User: The target is the fibronectin type-III domain-containing protein from Gongylonema pulchrum.

Target sequence: MAKNPYDVPKKTDKPEVVDWDKDHVDLEWKAPDDGGSPIEEYVVEMKDKHGNCCTQNIVFEFQVPGSETSARVGNLKEGEEYQFRIIAKNKAGYGEPSNPSDHVIAKPRHCEICF

Starting binder sequence: PPPSPEEVQSFLMDLHHAPGVSDELKQLINRIMLAAPPEERRAYMRIFKPIIAEGARRAAEAARRRSQ

Computed backbone of the complex, before any changes:
């Protein structure tokens, strides 16, 4: 009887790391099922590992327009390890966070002898 | 006008790297920035930047004094 025209977006698939360099990481993901209302934004959750022993990852969050399914996370510290999750939002709220991406180290990509 | 998404990201990365700022304070500032209406974000950045800079300045000064 009551209509429920939309829900929060479905869980986004884990983002893929499609490019990297010493100071940035490029991510791409598939737009999830929007739950019946257009996605307004994505939140990109970033975790890193500092060189500090026993320090848990610090979670930082960034917003990406809902019309986009890619992001460049810049201003990274060379040599640091990062991991990302995606959370889609429509007017009903936030969907379930994606599984985390693979870990990525901010390091030069174009150097064939960089191990 | 509200700061661009790129300006906000740069600020949050500067915060993330800031010495002399506790992890708890970093997380609180990040949460405030994302929850704030876009038109308020520049004002928050203006408030938080000196606090972050003072923490970094004090950490560097303390390290120099210990070395002497």

All structures and binding outcomes here come from computed models of the complex, not from measurements.

What does Leu12→Ile, in the binder's first helix, do?

Model: This variant is predicted to bind better than the starting design and becomes the baseline. Ile12 rests against the target's Phe60, a natural pairing of an aliphatic side chain with an aromatic ring. The starting design cannot be placed reliably on the target, so there are no old contacts to compare.

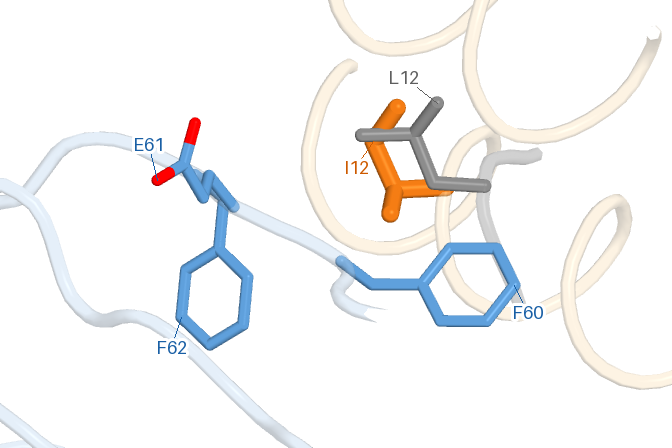
Leu12→Ile near target Phe60, Glu61 and Phe62, with the old side chain gray, the new one orange and target residues blue. Throughout, dashed lines are the polar contacts of just the one model drawn; the text counts only contacts that most of the models share.

User: What about Pro5→Tyr in the same helix?

Model: It scores far above the baseline and is carried forward. Proline only grazes the target's Gln63, whereas tyrosine lies along Gln63, Val64 and Pro65 and hydrogen-bonds to Glu41. The gain probably comes from having both a broad ring to cover that stretch and a hydroxyl to reach the carboxylate.

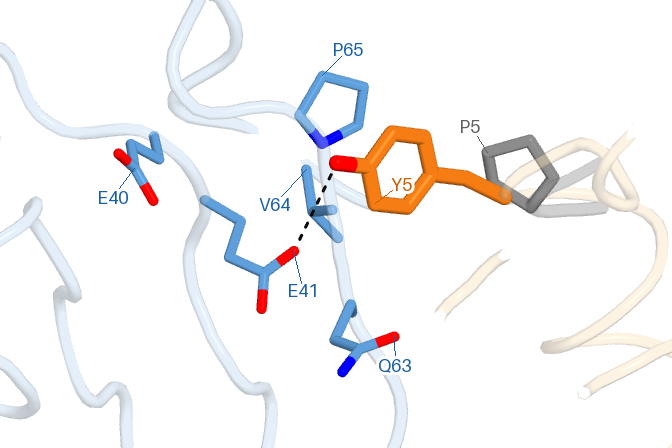
Pro5→Tyr beside target Glu41, Gln63, Val64 and Pro65.

User: And His16→Tyr in helix 1, together with Leu34→Met in helix 2?

Model: The pair is predicted to bind better, and both mutations join the baseline. Like histidine, Tyr16 sits among the target's Met46, Asp48, Phe60, Lys77 and Tyr82 and hydrogen-bonds to Tyr82, but it trades a backbone hydrogen bond with Lys77 for a bond to Asp48. Met34 keeps leucine's contacts with target Glu61 and Gln63 and adds Phe62, while binder Asn30 stops leaning on Glu61. This variant alone cannot show which mutation matters.

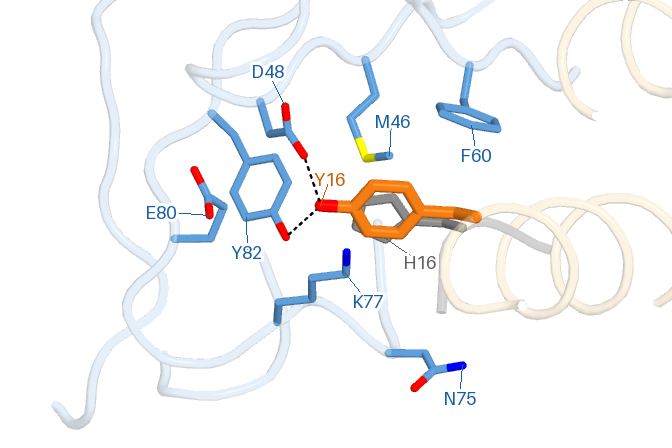
His16→Tyr among target Met46, Asp48, Phe60, Lys77 and Tyr82.

User: How does Tyr5→Glu fare?

Model: It scores far below the baseline, so Tyr5 stays. Glutamate only skims the target's Gln63, Val64 and Pro65, and the hydrogen bond to Glu41 disappears. Elsewhere, binder Met13 gains contact with target Leu76, and binder Gln27 loses target Ile58. Losing the ring is the likely cost, perhaps compounded by placing a negative charge near Glu41.

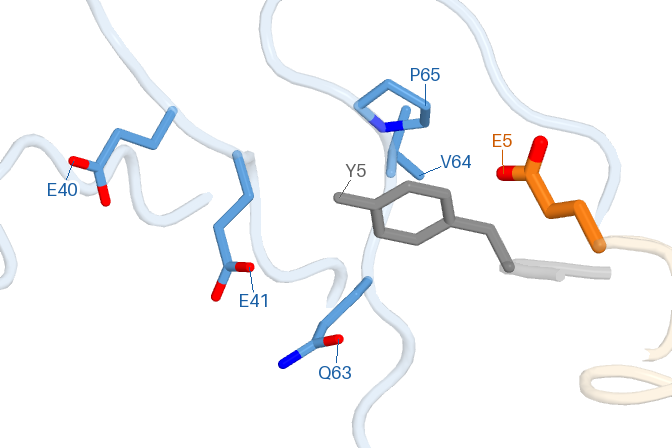
Tyr5→Glu beside target Glu41, Gln63, Val64 and Pro65.

User: What happens with Tyr16→Asn?

Model: Predicted binding is worse, and the mutation is dropped. Asparagine still hydrogen-bonds to the target's Asp48, touches Phe60 and adds a backbone bond with Lys77, but no longer fills the space against Met46 and Tyr82. A new hydrogen bond from binder Asp14 to target Asn75 does not make up the difference. This suggests that polar contacts cannot replace the ring's fit.

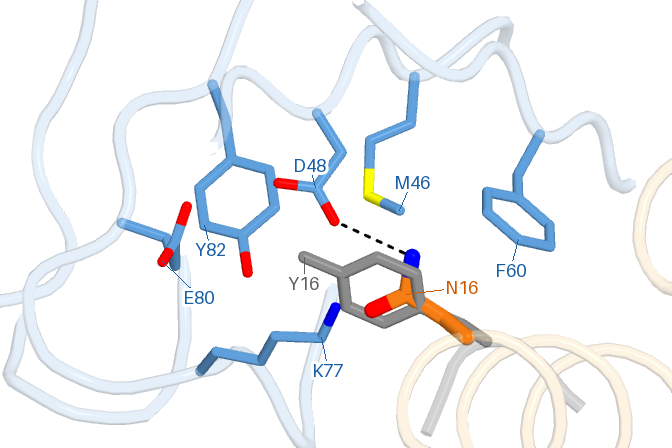
Tyr16→Asn among target Met46, Asp48, Phe60, Lys77 and Tyr82.

User: What about Gln9→Asp with Tyr16→Phe, both in helix 1?

Model: This variant is predicted to bind far worse, so neither mutation is kept. Phe16 retains the target's Met46 and Phe60 but loses Asp48, Lys77 and Tyr82, and has no hydroxyl for hydrogen bonding. Asp9 stays against target Phe62, while its hydrogen bond moves from the backbone of Arg72 to that of Gln63. The missing hydroxyl, the shorter and charged residue at position 9, or both could be responsible.

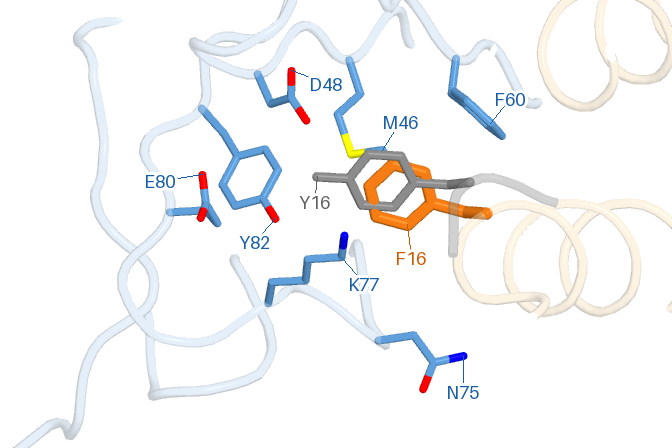
Tyr16→Phe among target Met46, Asp48, Phe60, Lys77 and Tyr82.

User: And Leu15→Gln, also in helix 1?

Model: It scores below the baseline, which keeps Leu15. Leucine lies against the target's Phe60, while glutamine makes no lasting contact with the target. Other binder residues pick up contacts, including Ile12 with target Phe62 and His17 with target Asn75, but these apparently do not replace a nonpolar side chain beside Phe60.

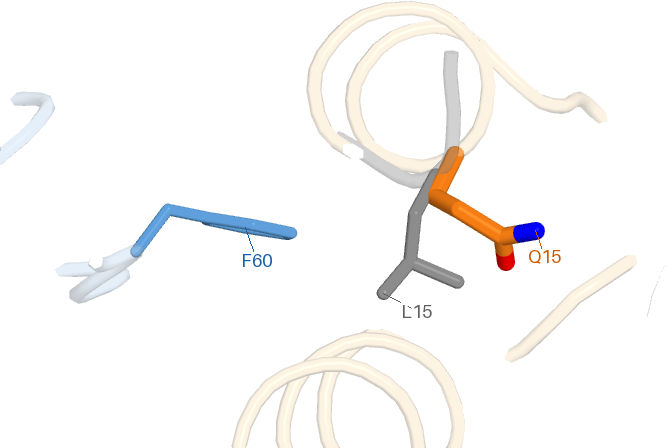
Leu15→Gln next to target Phe60.

User: What does Tyr16→Glu do?

Model: It is predicted to bind worse, so tyrosine remains. Glutamate touches the target's Met46, Asp48 and Phe60 and forms a salt bridge with Lys77. However, it loses the hydrogen bonds to Asp48 and Tyr82 and brings its negative charge close to Asp48, which plausibly outweighs the bridge. Binder Gln27 also loses its hydrogen bond to the backbone of target Val59.

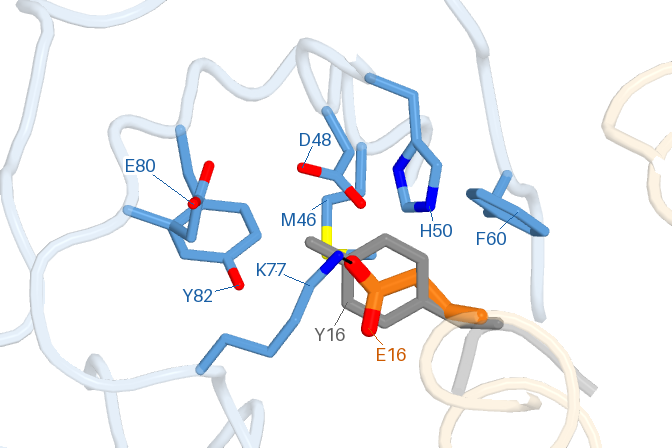
Tyr16→Glu among target Met46, Asp48, Phe60, Lys77 and Tyr82.

User: How about Asp23→Gln in helix 2?

Model: It scores about level with the baseline and is not adopted. Either side chain rests on the target's Ile58, so that contact seems not to depend on a negative charge. Binder Met34 gains a backbone hydrogen bond with target Gln63, with no evident benefit.

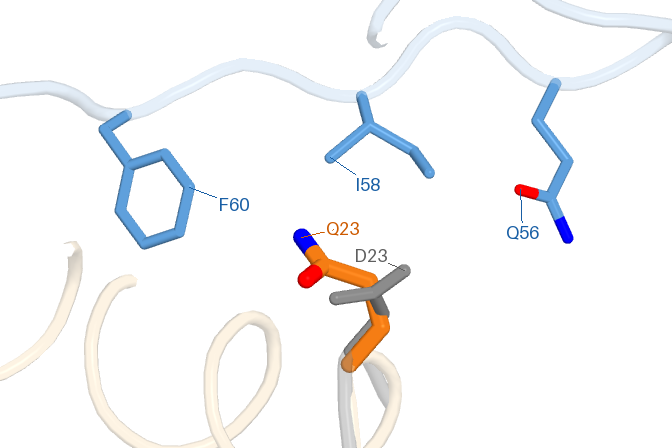
Asp23→Gln near target Gln56, Ile58 and Phe60.

User: What if Met34→Leu restores the original residue there?

Model: Predicted binding is essentially unchanged, and the baseline keeps Met34. Leucine meets the same target residues, Glu61, Phe62 and Gln63, and adds a backbone hydrogen bond with Gln63. Because this variant retains Tyr16, it suggests that His16→Tyr supplies the gain in the earlier pair.

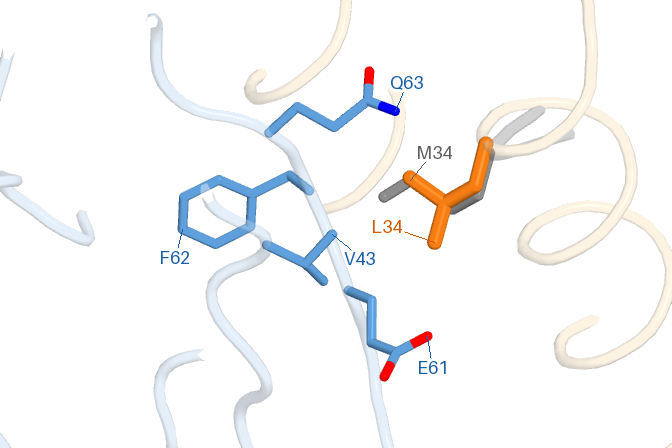
Met34→Leu beside target Val43, Glu61, Phe62 and Gln63.

User: And Asn30→Arg in helix 2?

Model: This one scores below the baseline and is set aside. Asparagine hydrogen-bonds to the backbone of the target's Glu61. Arginine bonds to the backbone of Val59 instead, stretches along Val59, Phe60 and Glu61, and forms a salt bridge with Glu61. Meanwhile, binder Met34 loses target Phe62 and Gln63, and binder Arg41 swaps a hydrogen bond to target Gln63 for a salt bridge with target Glu41. The longer side chain may be gaining its contacts at the expense of the neighboring fit.

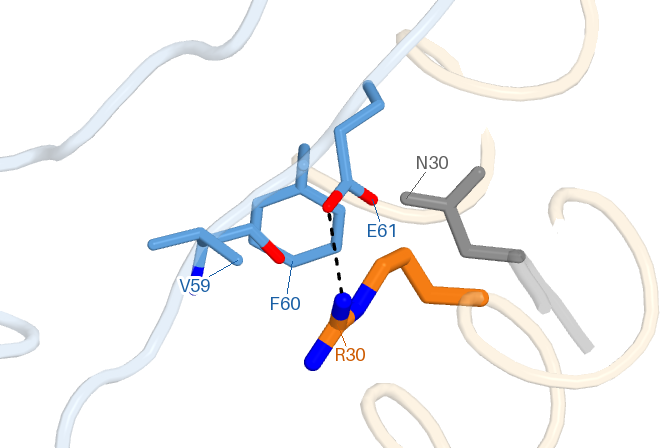
Asn30→Arg alongside target Val59, Phe60 and Glu61.

User: What does Glu24→Arg, in the same helix, do?

Model: It is predicted to bind about as well as the baseline, so Glu24 stays. Neither residue holds a contact with the target, which probably explains why reversing the charge matters so little.

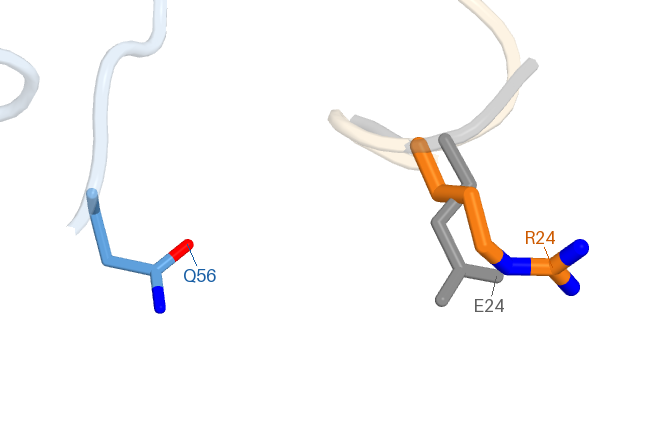
Glu24→Arg shown with target Gln56.

User: How does Ile12→Leu compare with the current baseline?

Model: It scores below it, and isoleucine is retained. Leucine keeps the target's Phe60 and adds Phe62, while binder Tyr16 gains target Ile58 and binder Asn30 gains target Phe60. These added contacts do not explain the drop, although it agrees with the earlier preference for isoleucine over leucine.

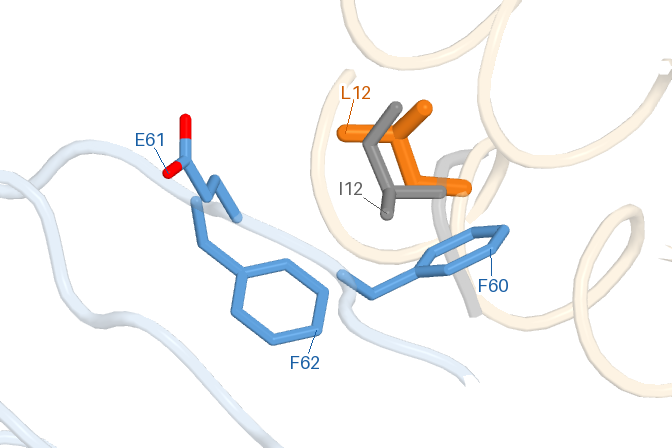
Ile12→Leu near target Phe60, Glu61 and Phe62.

User: What about Tyr5→Arg?

Model: The variant is predicted to bind far worse and is discarded. Arginine keeps the target's Pro65 and forms a salt bridge with Glu68, but gives up Gln63, Val64 and the hydrogen bond to Glu41. Binder Gln27 also loses its bond to the backbone of target Val59. With both charges faring poorly here, the site appears to favor tyrosine's shape and hydrogen bonding.

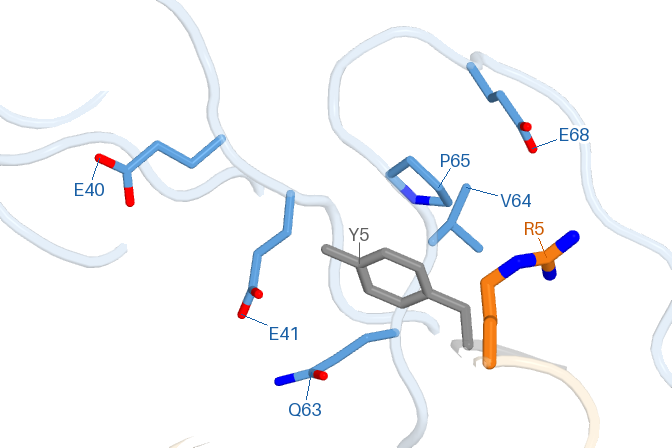
Tyr5→Arg beside target Glu41, Gln63, Val64, Pro65 and Glu68.

User: And Tyr16→Arg?

Model: It scores far below the baseline, leaving Tyr16 in place. Arginine still touches the target's Met46, Phe60 and Tyr82, hydrogen-bonds to Tyr82 and adds a salt bridge with Glu80. It loses Asp48 and Lys77, though, and binder His17 also parts from target Lys77. A flexible, positive side chain probably fits this site less well than a flat, neutral ring, especially near a lysine.

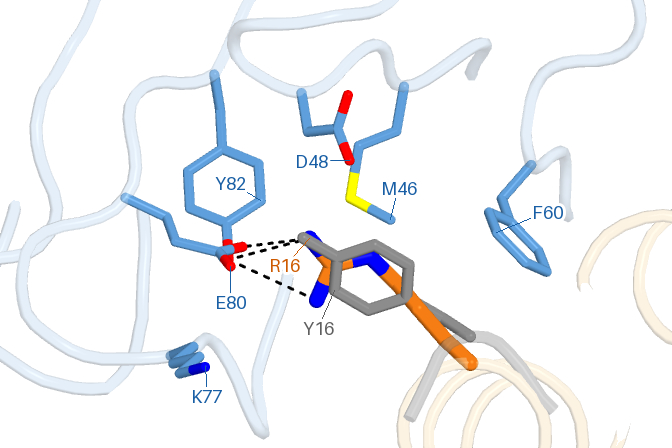
Tyr16→Arg among target Met46, Asp48, Phe60, Lys77, Glu80 and Tyr82.

User: What happens with Ile12→Met?

Model: It is predicted to bind better and becomes the baseline. Isoleucine rests on the target's Phe60, whereas methionine only brushes Phe60, Glu61 and Phe62, so its own contacts do not account for the gain. Elsewhere, binder Tyr5 settles against target Glu41, binder Asn30 adds a hydrogen bond to target Glu61, and binder Met33 makes a backbone hydrogen bond with target Gln63, which loses its bond to binder Arg41. The flexible, unbranched methionine may let the helices seat differently.

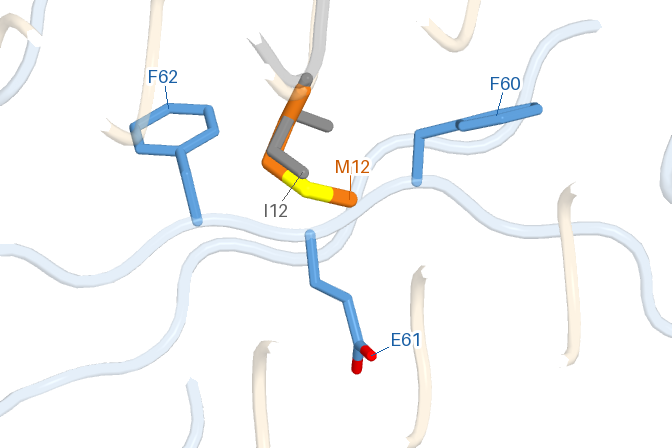
Ile12→Met near target Phe60, Glu61 and Phe62.

User: Which design comes out best overall, and what does this target want from a binder?

Model: The best design carries Pro5→Tyr, Leu12→Met, His16→Tyr and Leu34→Met. It is predicted to bind far better than the start, and its interface is modeled with confidence.

Final binder sequence: PPPSYEEVQSFMMDLYHAPGVSDELKQLINRIMMAAPPEERRAYMRIFKPIIAEGARRAAEAARRRSQ

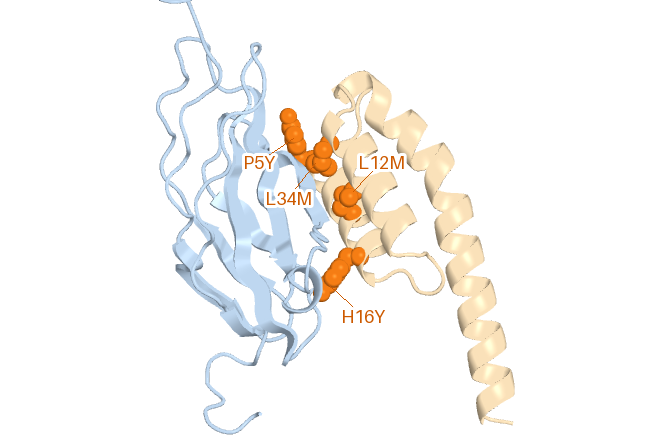
The whole final complex, with the target pale blue, the binder pale orange and side chains that differ from the start as orange spheres.

Above all, the predictions favor two tyrosines on the binder's first helix. Tyr5 covers the target's Gln63 to Pro65 and hydrogen-bonds to Glu41. Tyr16 fits among the target's Met46, Phe60 and Lys77 and hydrogen-bonds to Asp48 and Tyr82. Both sites seem to want an aromatic ring with a polar tip. Between them, nonpolar side chains are favored near target Phe60: leucine over glutamine at binder position 15, and methionine over isoleucine over leucine at position 12.

Helix 2 follows the target from Ile58 to Gln63, with binder Gln27 and Asn30 hydrogen-bonding to its backbone. The compact asparagine is favored over arginine at position 30, while position 34 accepts methionine or leucine, and positions 23 and 24 tolerate the mutations tried. Binder Gln9, Met13, His17, Lys26, Met33 and Arg41 also meet the target, but like Gln27, none is varied on its own.

The predictions argue against charged replacements for either tyrosine, a small amide at position 16, and the combination of Asp9 with Phe16. They also caution against trading an existing fit for a salt bridge, since the variants that add one at position 5, 16 or 30 all score below their baseline.